Shaping a helical minibinder to a SUKH-3 immunity protein

A binder for this site on the SUKH-3 immunity protein of a Nonomuraea toxin-antitoxin system faced a mixed surface. Nonpolar side chains on its strands and loops lay among glutamates and arginines, and the problem was to cover the former without cutting the latter off from water or a polar partner.

The target sequence was: MNPLMMLTPEVLRHRDAARKLVQLRDQLVGLGIAAETRENDSTLMVPRPEPGLPIWVVIEHGGTFYSWDAGQQRHPAHDPQGAALALAKLVERPR

The starting minibinder, of 82 residues, was: VSEEEKERVLAELDEIEARAKRIIKAGELEAIKKFMRGADRIYWSLYFRAKGDPELAKEVDSRMKSIHADVEPKYGKVLTQQ

Computed backbone of the complex, before any changes:
Amino acid sequence: MNPLMMLTPEVLRHRDAARKLVQLRDQLVGLGIAAETRENDSTLMVPRPEPGLPIWVVIEHGGTFYSWDAGQQRHPAHDPQGAALALAKLVERPR
Amino acid sequence: VSEEEKERVLAELDEIEARAKRIIKAGELEAIKKFMRGADRIYWSLYFRAKGDPELAKEVDSRMKSIHADVEPKYGKVLTQQ
């Protein structure tokens, strides 16, 4: 119990990032996309139809953005619904 | 796809895999970022070279997905540690 009562800045940042990724996951699942959180909720895997690498989403800039494409695409983390729509367009595009 | 080209594709996969293991072990954010930025281009380059051989194309797809999955979570973890 004691380790769970010690809230370091690092733990708080992790919890905040995890919350935002879970929000995005839930929006994607609502759109029919079976996204999964990984690495203790530090990343989100968004599957693509084959062929192609999945999209991995992280939280960047102190919790301000969902980021994917290795930081080259960003979406405000206060808007998980909009991020989910943008990602859905990417994974559901015709081949 | 000639046997020579198939062998070159497989050798490139081996080398990419070895490079990924080294950057994961080093844990350096910029090396991880550089690998992730290039991964999609590398994937499609190999995939298109292999597409005339369905078994090879499937191997490129699966091995690149495995390599990518090993590196990407490290990127997220490094960012949260600052």

All structures and changes in binding described here came from computer prediction, not from laboratory measurement. The binder met the target with its second and third helices. Each trial mutated the best design so far, the incumbent, and only an improvement was carried forward.

Trial 1 combined Y43F and P73H. Binder Tyr43, in helix 2, lay against target Gly52 and Leu53 and hydrogen-bonded to the Gly52 backbone, while binder Pro73, in helix 3, touched target Glu39. Predicted target engagement was greatly reduced relative to the incumbent. No reliable pose emerged, so the missing hydroxyl and the replaced proline both remained possible causes.

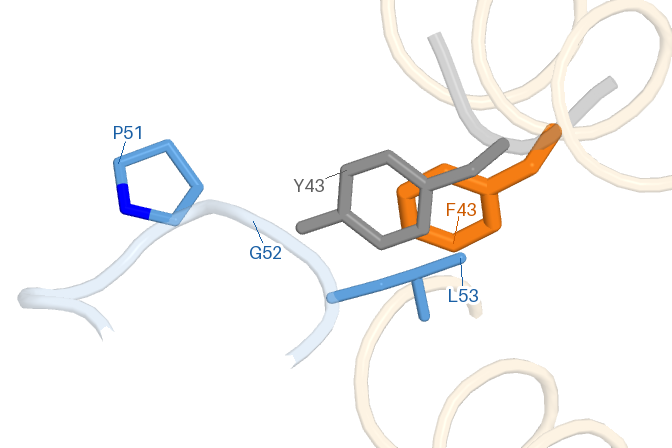
Y43F overlaid on the earlier pose near target Pro51, Gly52 and Leu53, with the old side chain gray, the new one orange and target residues blue. These views use one predicted model apiece and draw its polar contacts as dashes; the text counts only contacts that most of the models share.

Trial 2 made D61W in helix 3, where the aspartate sat near the like charge of target Glu50. With this mutation, predicted affinity fell steeply. The binder again could not be placed with confidence, perhaps because an indole was too large to fit beside this target loop.

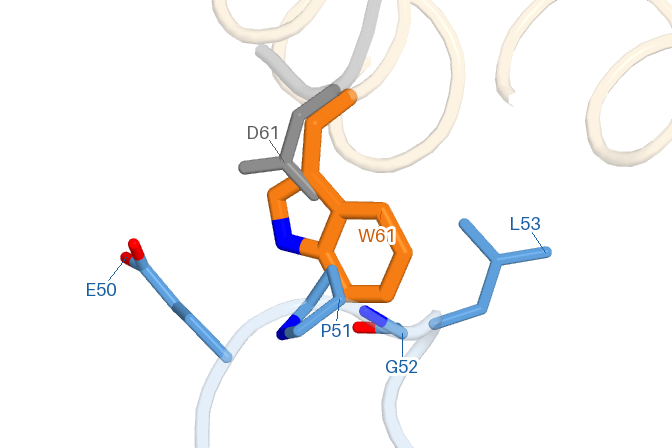
D61W overlaid on the earlier pose, beside target Glu50 through Leu53.

Trial 3 paired F48D in helix 2 with E72M in helix 3. The phenylalanine had no lasting target contact, and the glutamate rested on target Trp56. The pair seemed to enhance predicted affinity greatly and gave a new incumbent. Binder Asp48 formed a salt bridge with target Arg95, while Met72 offered the target tryptophan a nonpolar neighbor. Either change could have contributed.

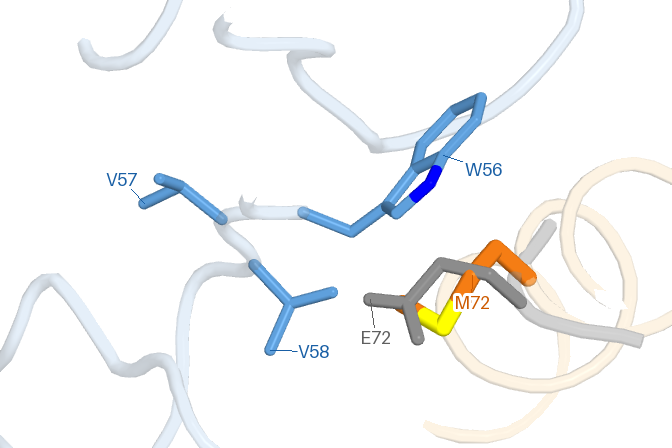
E72M beside target Trp56, Val57 and Val58.

Trial 4 tested K33R in helix 2, where the lysine grazed target Ala70, with D61N near target Glu50. Introducing them left predicted affinity essentially unchanged. Binder Arg33 formed a salt bridge with target Glu60 and the asparagine removed a repulsion, but water may have screened these charges too well for either to matter.

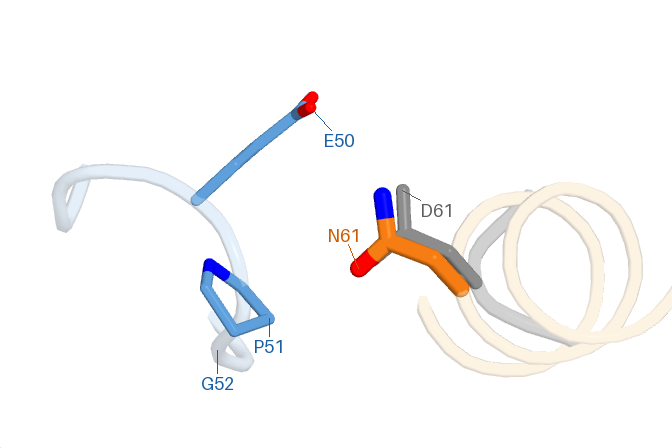
D61N beside target Glu50, Pro51 and Gly52.

Trial 5 made G76V in helix 3, where glycine scarcely reached target Ser42, Thr43 and Val58. Modelled engagement improved, and the mutation was kept. Binder Val76 packed against target Thr43, probably filling a space over the strands. Elsewhere, binder Arg37 gained a hydrogen bond to the backbone of target Ala70, and binder Tyr75 lost one to target Glu60.

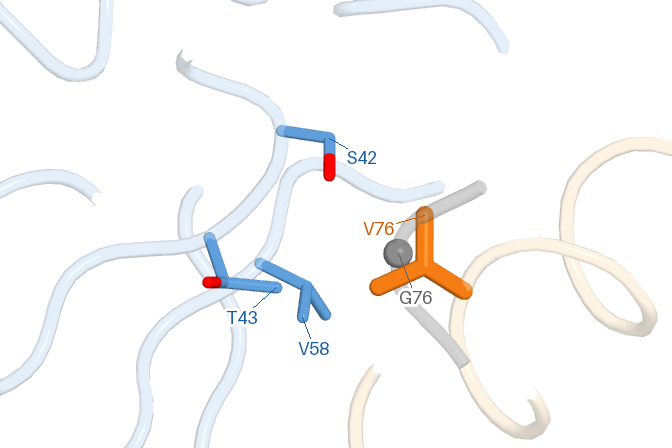
G76V beside target Ser42, Thr43 and Val58.

Trial 6 combined R37N and D48S in helix 2. The arginine contacted target Ala70 and Gln72, and the aspartate paired with target Arg95. With these mutations, predicted affinity fell. The asparagine made only glancing contact, the serine made no steady one, and binder Asp40 lost its salt bridge to target Arg48. Losing both ion pairs was a plausible cause.

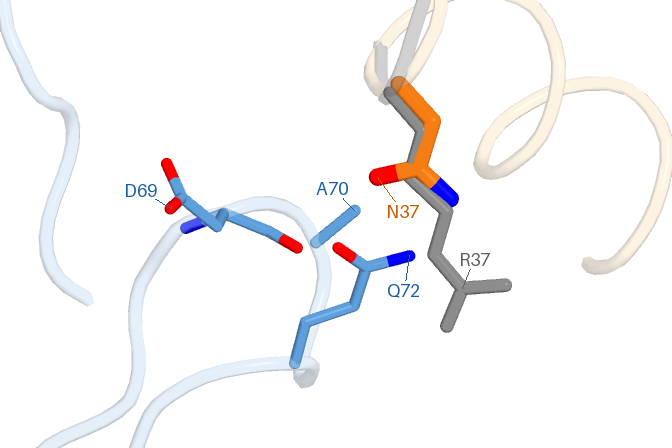
R37N beside target Asp69, Ala70 and Gln72.

Trial 7 joined M36L in helix 2 to H68V in helix 3. The methionine brushed target Ala70, while the histidine touched target Leu53 and Trp56 and hydrogen-bonded to the latter. The pair seemed to enhance computed affinity, and both entered the incumbent. Binder Leu36 settled on target Ala70, and binder Val68 on target Leu53. Better nonpolar fit at one or both positions apparently outweighed the lost hydrogen bond.

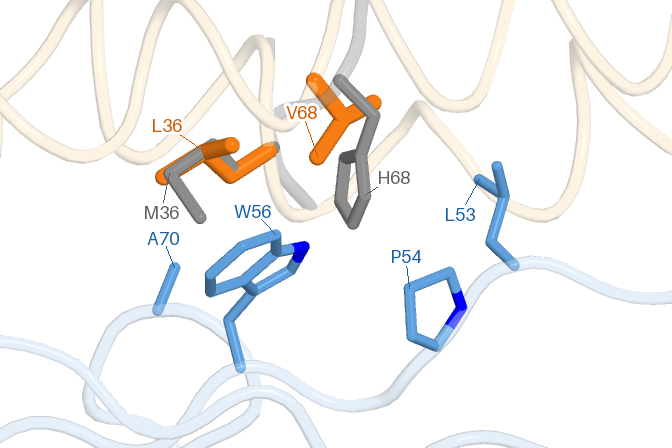
H68V and M36L with target Leu53, Pro54, Trp56 and Ala70.

Trial 8 made W44N in helix 2, replacing a ring that lay against target Pro51, Gly52 and Arg95. Introducing it left predicted affinity about the same. The asparagine only skimmed Arg95, but binder Tyr47 gained a hydrogen bond to target Glu50, which may have compensated.

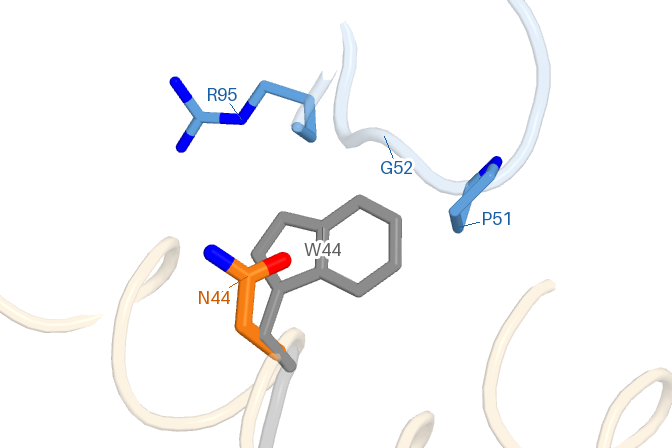
W44N beside target Pro51, Gly52 and Arg95.

Trial 9 tested R37L, at the arginine bonded to the backbone of target Ala70. Predicted engagement was comparable to the incumbent's. Leucine lay against target Asp69, Ala70 and Gln72, suggesting that packing could stand in for that hydrogen bond.

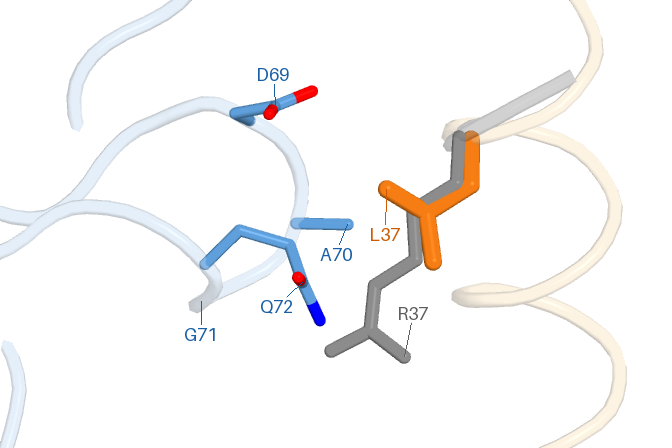
R37L beside target Asp69 through Gln72.

Trial 10 combined D61E and A69P in helix 3, where the aspartate lay near target Glu50 and the alanine on target Trp56. Predicted affinity stayed about where it was. The glutamate retained the repulsion and reached target Pro51, and the proline kept the tryptophan contact. Proline usually strains a helix, and the contacts did not explain why it was tolerated.

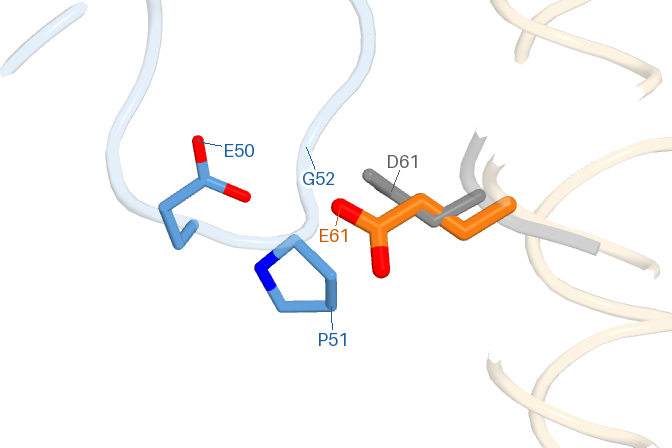
D61E beside target Glu50, Pro51 and Gly52.

Trial 11 made M64L in helix 3, where methionine hardly touched target Leu53. The mutation seemed to leave modelled affinity intact. Leucine made equally slight contact, consistent with a conservative exchange.

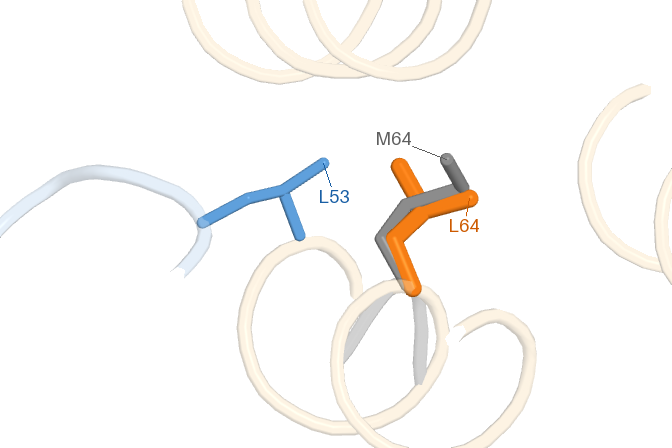
M64L beside target Leu53.

Trial 12 paired D48A with K65L in helix 3. The aspartate formed a salt bridge with target Arg95, and the lysine formed one with target Glu50 while touching target Pro54. Introducing the pair decreased predicted affinity. Both bridges disappeared, although leucine still met Pro54. The aspartate was the likelier loss, since the lysine's bridge had also broken in trials 8 and 9 without evident cost.

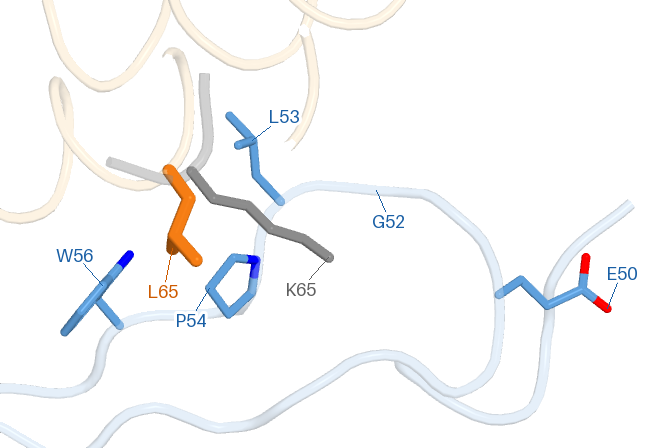
K65L with target Glu50, Leu53, Pro54 and Trp56.

Trial 13 tested L36H and V68M, at residues resting on target Ala70 and Leu53 respectively. Computed engagement was reduced relative to the incumbent. Both contacts persisted, but binder Tyr75 came away from target Val58. A polar ring at position 36 or a longer chain at 68 may have disturbed the fit.

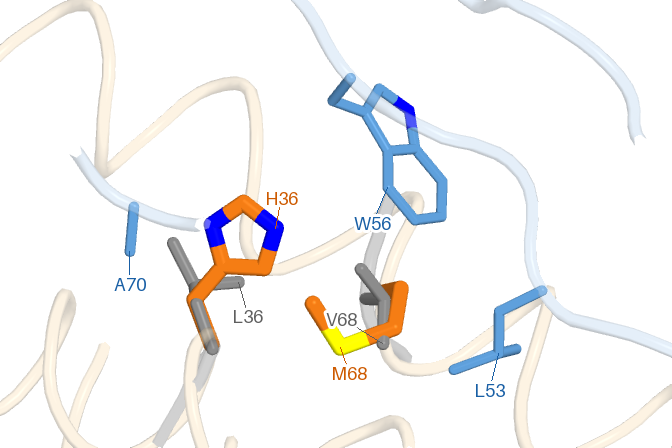
V68M and L36H with target Leu53, Trp56 and Ala70.

Trial 14 combined R37M and Y47M in helix 2. The arginine met target Ala70 and Gln72, and the tyrosine met target Pro51. With both mutations, predicted affinity held steady. The methionines packed against the same partners, so neither the charge nor the ring appeared essential.

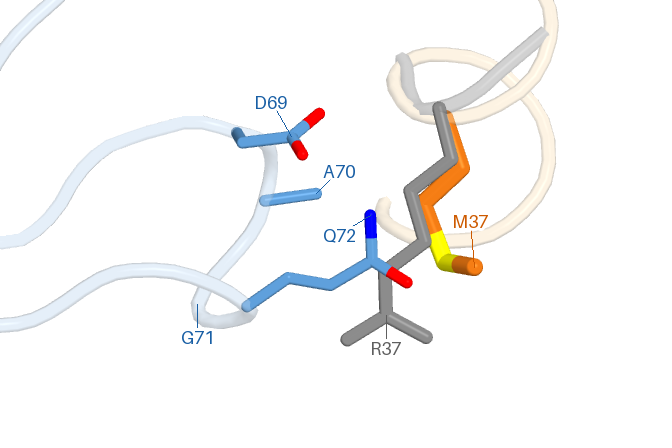
R37M beside target Asp69 through Gln72.

Trial 15 paired K33R with M64R, where the lysine lay on target Ala70 and the methionine grazed target Leu53. The pair seemed to diminish predicted affinity severely. Binder Arg33 again paired with target Glu60, and binder Arg64 touched target Leu53 and hydrogen-bonded to the backbone of target Pro51. Meanwhile, binder Tyr43 lost its hold on target Gly52, and binder Asp48 its bridge to target Arg95. Because K33R had been tolerated in trial 4, intrusion by Arg64 was the likelier cause.

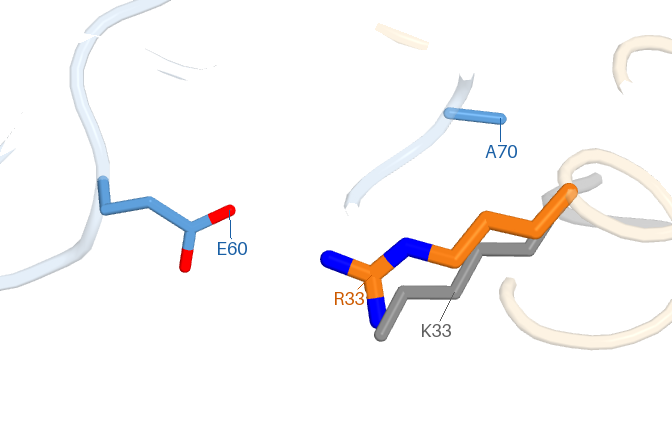
K33R beside target Glu60 and Ala70.

Trial 16 made R37T, facing target Ala70 and Gln72, and Y47I, facing target Pro51. Introducing them left computed affinity about unchanged. Threonine hydrogen-bonded to Gln72 and isoleucine found no steady partner, suggesting that the tyrosine's contact was dispensable.

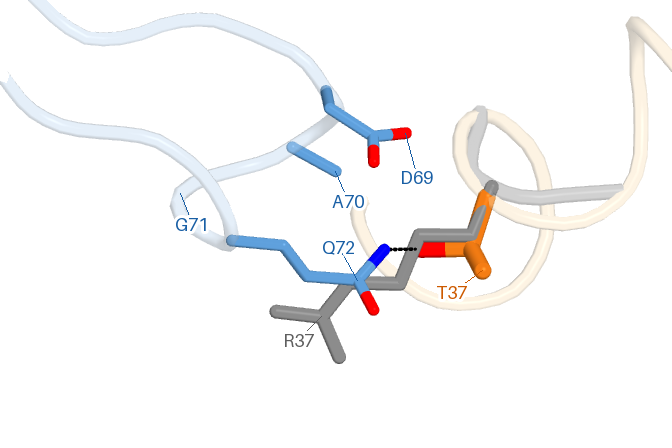
R37T beside target Asp69 through Gln72.

Trial 17 combined M64W, near target Leu53, with K65W, at the lysine contacting target Glu50 and Pro54. Predicted engagement was reduced. Binder Trp64 packed against target Leu53, and binder Trp65 against target Arg38, Pro54 and Trp56, with the salt bridge gone. The added contact may not have repaid the cost of accommodating such large rings.

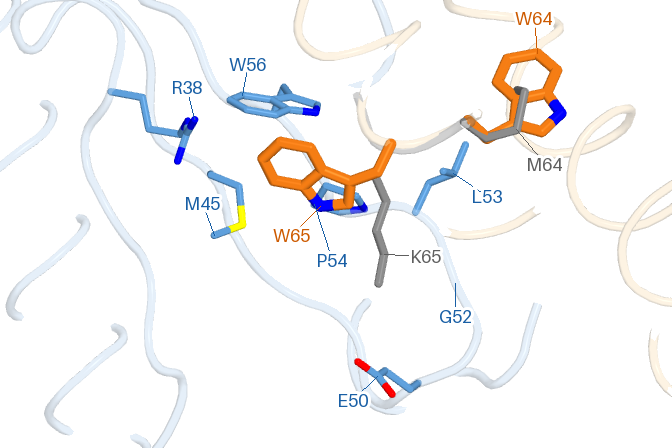
K65W and M64W with target Arg38, Glu50, Leu53, Pro54 and Trp56.

The best design overall was that of trial 7, which carried M36L, F48D, H68V, E72M and G76V. It ranked far above the start in predicted binding, and its interface was modelled with confidence.

Its sequence was: VSEEEKERVLAELDEIEARAKRIIKAGELEAIKKFLRGADRIYWSLYDRAKGDPELAKEVDSRMKSIVADVMPKYVKVLTQQ

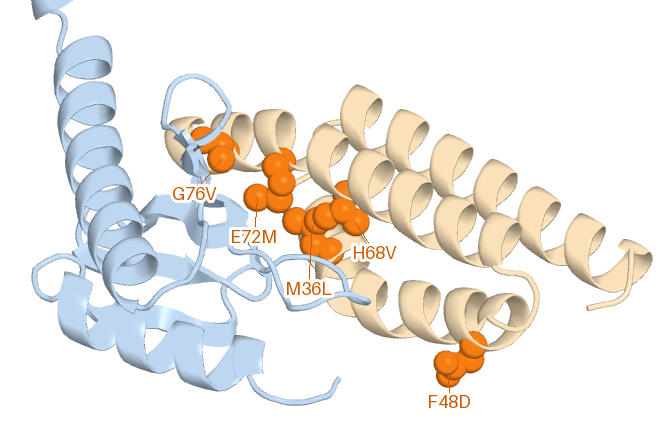
The final complex, with the target pale blue, the binder pale orange and side chains that differ from the start as orange spheres.

The predictions favored a nonpolar face on binder helix 3, with Val68 on target Leu53, Met72 on target Thr43 and Trp56, and Val76 on target Thr43 and Val58. On helix 2 they favored Leu36 against target Ala70, an aspartate at 48 for target Arg95, and Tyr43 bonded to the backbone of target Gly52. Among the retained mutations, only G76V was tested alone. Binder positions 37, 44 and 47 tolerated quite different side chains, and a salt bridge from position 33 brought no evident gain. The predictions argued against tryptophan at 61 and, less certainly because the mutations came in pairs, against arginine at 64, large rings at 64 and 65, and any change that broke the polar contacts of binder Tyr43 or Asp48.